Researcher: A methionine at the very tip of the chain marks this site. The target is a C1q domain-containing protein from Daphnia, possibly just one domain of it: MIGTVDVKSTPTYFYAQMTSSYSTVNTAVPFGSAKVNVGNAFTPSTGIFVAPTQGRYYFAYSGISGSTGALRVDLQLKAGTANWALVGEANSNGGFQTCALHSTLDLLKGDQVRLYLTSGTIYENTQYLYTNYVGWLMEDTDLTV

The starting design is an 82-residue minibinder: SREMRFMAMLRSIERILLPLANRYNLHIRATVADKGREDGEDVYDLILEIRRGSKVRIFRYRRVPASRIRATLRAAVRAFLQ

Modelled complex:
């Protein structure tokens, strides 16, 4: 018996920016579109990333607070069927101030990641492009097994 | 059955190779020939074509026992990367 196994890399990375301010608190942060969405694991309209494979992922967010100050943007993880859990937070207490977060996450296939606005306004328009959200697969599976 | 064990081996090889392909941005084609059994263990011939961009290498292994398949595949990828 002779058989063939044919595998090709399935890279996963996205880069999203906003085109206008967002201030709907206690919601997932949506994006109008993604500049890059290799692997189509990120859904801009919902702001949800779904891990297409088990692996180690990197996520980073930066943005600027609105005039009323106090911006809190959470990075959240939904592991399998569990509830959304806090991973990290970008925080600013002043108006028009930058805040950022960076995290590495070990995800299983189907795990979900989102930004969640807990307070304030993400200040943005097409002239500024302050808001940047990126994520990518760093490594797929532990090779030591 | 022999056929069922062979199909299971193909699936196992795929599960080993796909993560390696993703990690190192590779295209890997493995041709696997069932060479029967030796010392109570299935043995296989392997031809691995590994590509990344314009770089292509072919690795050939004969009569690899089922228990050595994972190590052999990983060694080929490691050799390609050097």
């Amino acid at each position: 018996m002779i058989g063939t196994v044919d595998v090709k890399s399935t890279p996963t990375y996205f880069y999203a920016q906003m085109t206008s301010s967002y201030s709907t608190v206690n919601t997932a942060v949506p994006f109008g579109s993604a500049k890059v969405n290799v692997g189509n694991a990120f859904t801009p309209s919902t702001g949800i990333f779904v891990a297409p494979t088990q692996g180690r992922y990197y996520f980073a967010y930066s943005g600027i607070s609105g005039s009323t100050g106090a911006l809190r943007v959470d990075l959240q993880l939904k592991a399998g069927t569990a509830n959304w859990a806090l991973v990290g937070e970008a925080n600013s207490n002043g108006g028009f101030q930058t805040c950022a977060l960076h995290s590495t996450l070990d995800l299983l296939k189907g795990d979900q990641v989102r930004l969640y606005l807990t307070s304030g306004t993400i200040y943005e328009n097409t002239q500024y492009l302050y808001t940047n959200y990126v994520g990518w697969l760093m490594e797929d599976t532990d090779l030591t097994v | 059955s022999r056929e069922m064990r062979f199909m299971a081996m193909l699936r196992s090889i795929e599960r080993i190779l796909l993560p390696l392909a993703n990690r190192y941005n590779l295209h890997i084609r493995a041709t696997v020939a069932d060479k029967g059994r030796e010392d109570g263990e299935d043995v296989y011939d392997l031809i691995l074509e590994i590509r990344r961009g314009s770089k292509v290498r072919i690795f050939r292994y004969r009569r690899v026992p089922a228990s050595r398949i994972r190590a052999t595949l990983r060694a080929a990828v490691r050799a390609f990367l050097q």

How do they meet?

Modeller: Every structure and outcome here is computed, with nothing measured in a laboratory. The binder's first strand and flanking loop pair backbone to backbone with target Met1, Gly3, Val5, Val7 and Ser9. Its first helix lies along that stretch and also reaches Leu143 in the target's C-terminal tail.

Researcher: The first step puts serine in place of both binder Pro19, which grazes target Asp140, and binder Arg74, which skims the tail from the second helix. Does that improve or worsen predicted binding?

Modeller: Neither; it looks neutral. Ser19 hydrogen-bonds to target Asp140 and meets Leu143, while Ser74 has no steady partner. Lost hydrophobic contacts with target Val5 and Val7 may offset the gains. The start remains the running best.

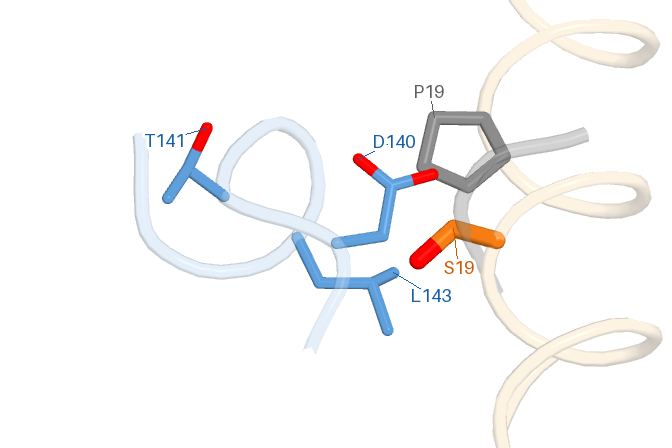
Serine in place of Pro19 beside target Asp140, Thr141 and Leu143, with the old side chain gray, the new one orange and target residues blue. Here and below, any dashes link polar atoms that lie close in one sampled model; the text counts only contacts that most of the models share.

Researcher: Binder Glu3 and Asp34 both touch target Met1. Would I regret ordering tryptophan in place of Glu3 with glutamate in place of Asp34?

Modeller: Not really; predicted binding is about the same, so neither is kept. Both still touch target Met1, and Glu34 retains the backbone hydrogen bond, which needs no particular side chain.

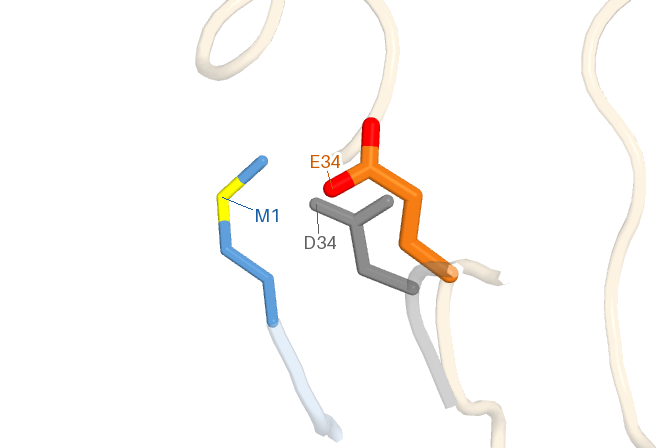
Glutamate in place of Asp34, beside target Met1.

Researcher: On the binder's strand, Ile28 pairs with target Val7 and Ala30 with Val5. Is leucine in place of Ile28 with glutamine in place of Ala30 a gain-of-binding variant?

Modeller: No, modelled binding is neutral, and the running best stands. Both backbone bonds survive and Leu28 still covers target Val7, which probably explains the tolerance.

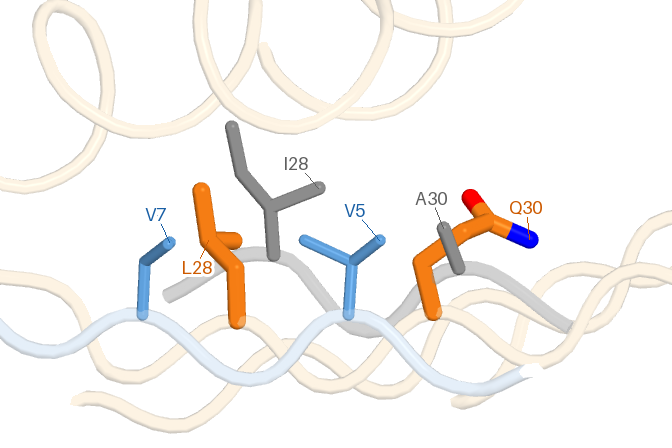
Leucine in place of Ile28 and glutamine in place of Ala30, with target Val5 and Val7.

Researcher: On the binder's first helix, Met7 has no steady contact and Glu14 rests against target Val5. With arginine in place of Met7 and lysine in place of Glu14, is binding tightened or loosened?

Modeller: Tightened, by the look of the prediction, and both mutations are carried forward. Arg7 only brushes target Val145. Lys14 lies among target Val5, Val7, Leu143 and Val145, forms a salt bridge with Asp142, and hydrogen-bonds to the backbone of Asp142 and Thr144. Its hydrocarbon stem and positive tip plausibly fasten the target's two ends together, though its effect isn't separated from that of Arg7.

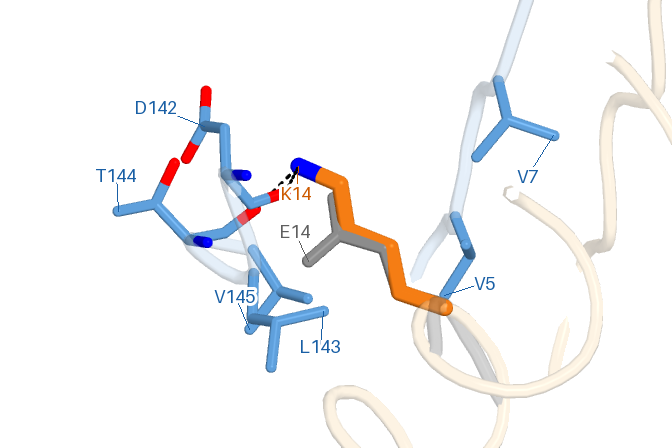
Lysine in place of Glu14 among target Val5, Val7 and Asp142 to Val145, with the old binder laid onto the new pose.

Researcher: Could valine in place of that bridging Lys14 weaken the interaction, together with histidine in place of Leu26, a loop residue whose backbone bonds to target Ser9?

Modeller: Yes, it is predicted to, so both are dropped. His26 keeps the backbone bond. Val14 touches target Val5 and Val7 but loses the tail, suggesting that hydrophobic contact alone is insufficient.

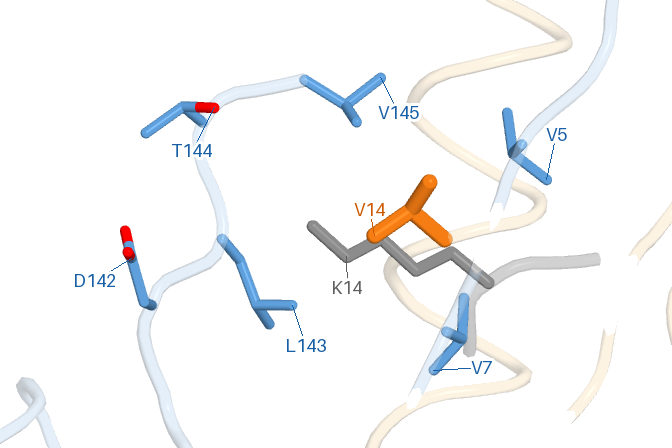
Valine in place of Lys14, with target Val5, Val7 and Asp142 to Val145.

Researcher: Binder His27 hydrogen-bonds to target Asp6 and leans on Lys8. What's the binding outcome of lysine in place of His27, plus asparagine in place of the tail-holding Lys14?

Modeller: A predicted reduction, leaving the running best unchanged. Asn14 reaches only target Val5, and Lys27 keeps target Lys8 but loses the bond to Asp6. Asparagine is polar, but probably too short for the tail, and uncharged. Either loss could matter.

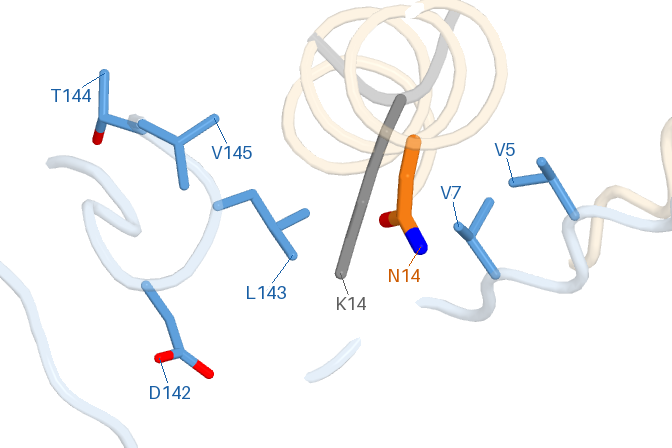
Asparagine in place of Lys14, with target Val5, Val7 and Asp142 to Val145.

Researcher: Starting from those same contacts, does arginine in place of both Lys14 and His27 improve or worsen binding?

Modeller: It worsens it in the prediction, so neither stays. Arg27 gains a salt bridge with target Asp6, but Arg14 meets only target Val5 and Val7, and neighbouring helix residues lose the tail too. Charge alone seems inadequate; arginine's broad, flat end may not fit where lysine's compact tip does.

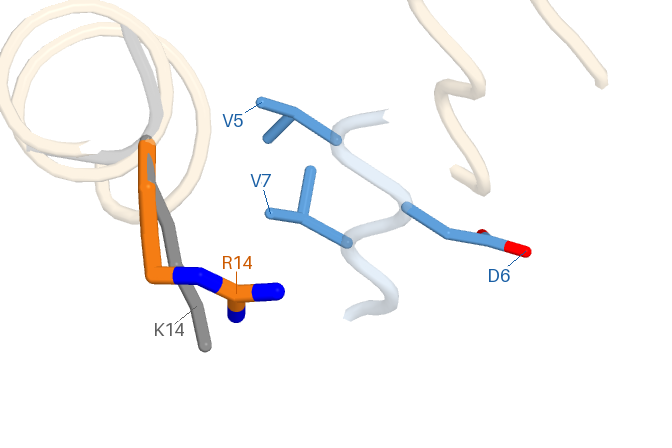
Arginine in place of Lys14 near target Val5, Asp6 and Val7, with the old binder laid onto the new pose.

Researcher: Binder Asn25 hydrogen-bonds to target Ser9 from the loop, and binder Thr31 skims target Ile2 to Thr4 from the strand. Would I regret leucine in place of Asn25 with glutamate in place of Thr31?

Modeller: No, predicted binding improves, and both join the running best. Leu25 sits against target Pro11, and Glu31 against target Ile2. Leucine suits proline's nonpolar ring, and glutamate's longer stem may help it reach the isoleucine. Either could be responsible.

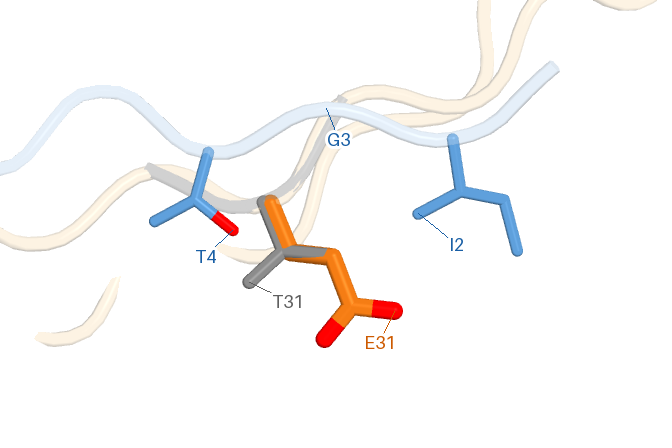
Glutamate in place of Thr31, beside target Ile2, Gly3 and Thr4.

Researcher: Arg11 on the binder's helix touches target Val145. Should tryptophan in place of Arg11, with asparagine back in place of Leu25 beside target Pro11, count as gaining binding?

Modeller: No, it is predicted to lose a great deal, and is discarded. Trp11 contacts target Leu143 and Val145 and bonds to the backbone of Leu143, while Asn25 trades target Pro11 for Ser9. Giving up the leucine may contribute, but these contacts don't explain so large a drop.

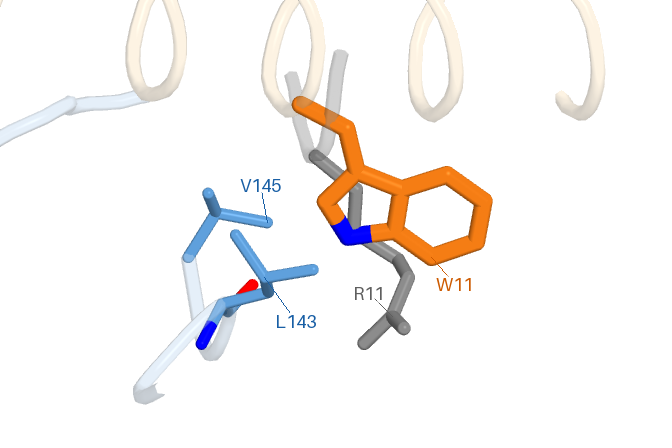
Tryptophan in place of Arg11, with target Leu143 and Val145.

Researcher: Take lysine in place of Arg11, next to target Val145, and threonine in place of Ile28, which covers target Val7. Is binding tightened or loosened?

Modeller: Loosened, as modelled, so the running best holds. Lys11 hardly reaches the tail. Thr28 hydrogen-bonds to the backbone of target Val7 but no longer nestles against that residue. Since leucine is tolerated there, binder position 28 may prefer a larger nonpolar side chain.

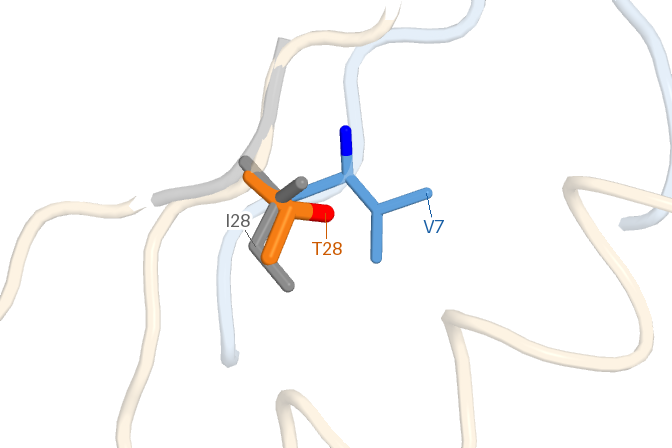
Threonine in place of Ile28, beside target Val7.

Researcher: On the binder's helix, Phe6 spans target Met1, Ile2 and Gly3, while Ala21 grazes target Val7 and Ser9. Could methionine in place of Phe6 with serine in place of Ala21 weaken the interaction?

Modeller: Yes, weakening is expected, and neither is kept. Ser21 adds contact with target Val7 and Lys8 and bonds to the backbone of Ser9, but Met6 loses target Gly3. A flat ring may cover glycine's exposed backbone better than a flexible chain does.

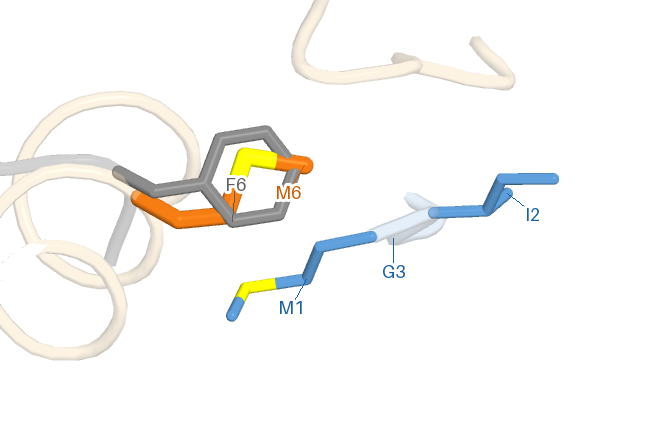
Methionine in place of Phe6, with target Met1, Ile2 and Gly3.

Researcher: What's the binding outcome of proline in place of His27, the partner of target Asp6 and Lys8, with glutamate in place of Asp34, beside target Met1?

Modeller: A large predicted reduction, so both are dropped. Glu34 keeps its contacts, but Pro27 makes only glancing ones, and binder Leu26 loses its backbone bond to target Ser9. Glu34 also appears in an earlier neutral pair, so proline is the likelier cause: lacking an amide hydrogen, it tends to disrupt strands.

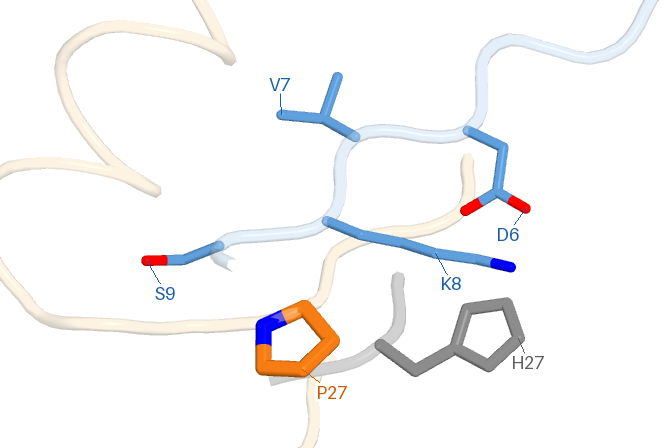
Proline in place of His27, with target Asp6 to Ser9.

Researcher: Does leucine in place of Phe6, over the target's first residues, with lysine in place of Ala30, paired with target Val5, improve or worsen binding?

Modeller: It sharply worsens predicted binding, and the running best stays. The binder can't be placed reliably, so there are no contacts to explain it. Losing the ring or putting a charge near target Val5 might contribute.

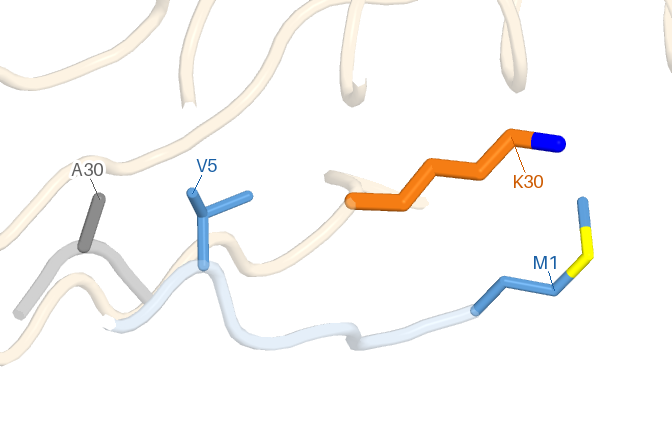
Lysine in place of Ala30 with target Met1 and Val5, the variant laid onto the earlier design's pose.

Researcher: Would I regret aspartate in place of Glu3, which touches target Met1, with phenylalanine in place of Arg11, which touches target Val145?

Modeller: Probably; computed binding gets far worse, and neither is retained. Asp3 still meets target Met1, while Phe11 shifts to target Leu143. Each replacement of Arg11 accompanies a loss, hinting that arginine suits the acidic tail, though each comes with another mutation.

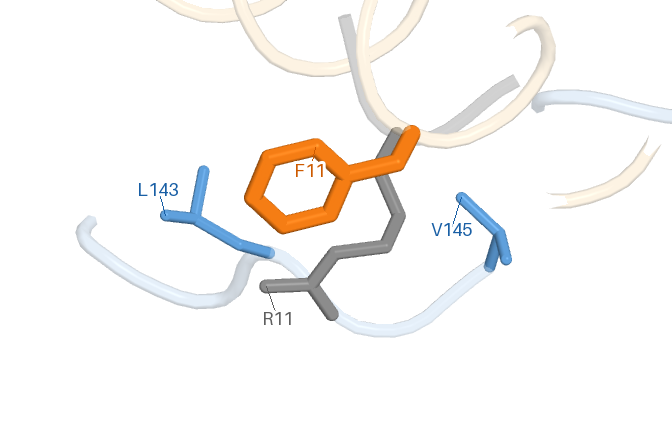
Phenylalanine in place of Arg11, with target Leu143 and Val145.

Researcher: In the binder's opening loop, Arg2 and Glu3 both lie against target Met1. Is tyrosine in place of Arg2 with proline in place of Glu3 a gain-of-binding variant?

Modeller: Yes, it gains predicted binding and becomes the running best. Tyr2 settles over target Gly3, and Pro3 against target Met1. The aromatic ring may cover bare backbone while proline steadies the start of the helix, but their contributions can't be separated.

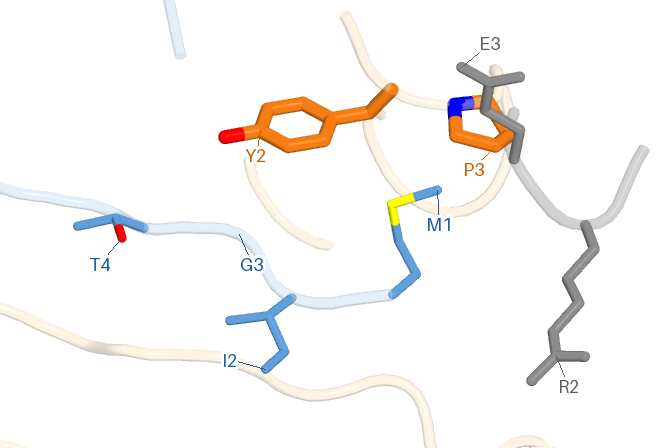
Tyrosine in place of Arg2 and proline in place of Glu3 near target Met1 to Thr4, with the old binder laid onto the new pose.

Researcher: Binder Asn22 touches target Ser9 and bonds to the backbone of Thr10. With aspartate in place of Asn22, and glutamate in place of Ala30 opposite target Val5, is binding tightened or loosened?

Modeller: Loosened, going by the prediction, so neither is kept. Glu30 preserves the backbone pairing, but Asp22 loses its hydrogen bond, and binder Leu25 leaves target Pro11. Aspartate lacks asparagine's side-chain hydrogen-bond donor, which may be why. Charge at binder position 30 could also hurt, since neutral glutamine is tolerated.

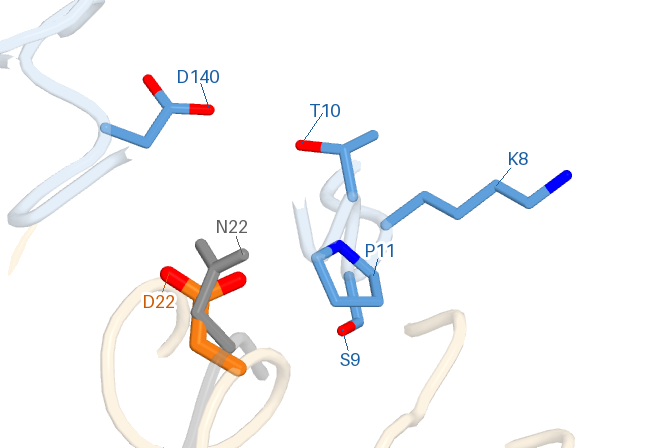
Aspartate in place of Asn22, with target Lys8 to Pro11 and Asp140.

Researcher: Which design is best overall?

Modeller: The one carrying Tyr2, Pro3, Arg7, Lys14, Leu25 and Glu31. Its interface is confidently modelled, and it is predicted to bind far better than the start: SYPMRFRAMLRSIKRILLPLANRYLLHIRAEVADKGREDGEDVYDLILEIRRGSKVRIFRYRRVPASRIRATLRAAVRAFLQ

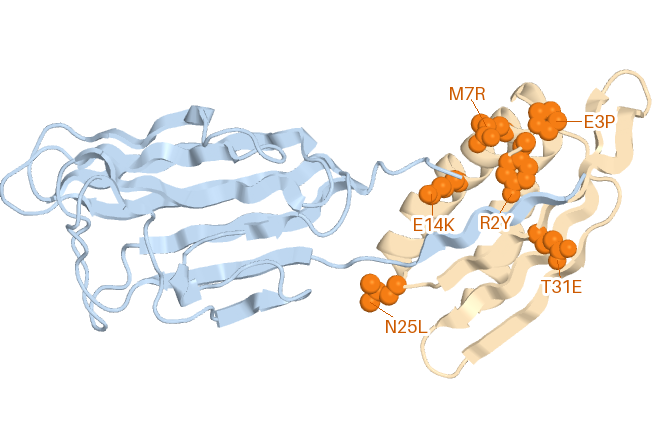
The final complex, with the target pale blue, the binder pale orange and side chains that differ from the start as orange spheres.

Researcher: What does this target want from a binder?

Modeller: The predictions favor a strand paired along target Met1 to Ser9, beside a helix whose Lys14 links target Val5 and Val7 to the tail around Asp142. They favor rings at binder positions 2, 3 and 6 over the target's tip, leucine at 25 against target Pro11, and glutamate at 31 against target Ile2. They also support keeping the binder's Arg11, its hydrogen-bonding Asn22 and His27, and a nonpolar side chain at 28.

Because the mutations come in pairs, these preferences are inferences. On that footing, the predictions argue against replacing binder Lys14, even with arginine, removing the ring at 6, adding charge at 22 or 30, or putting proline into the pairing strand.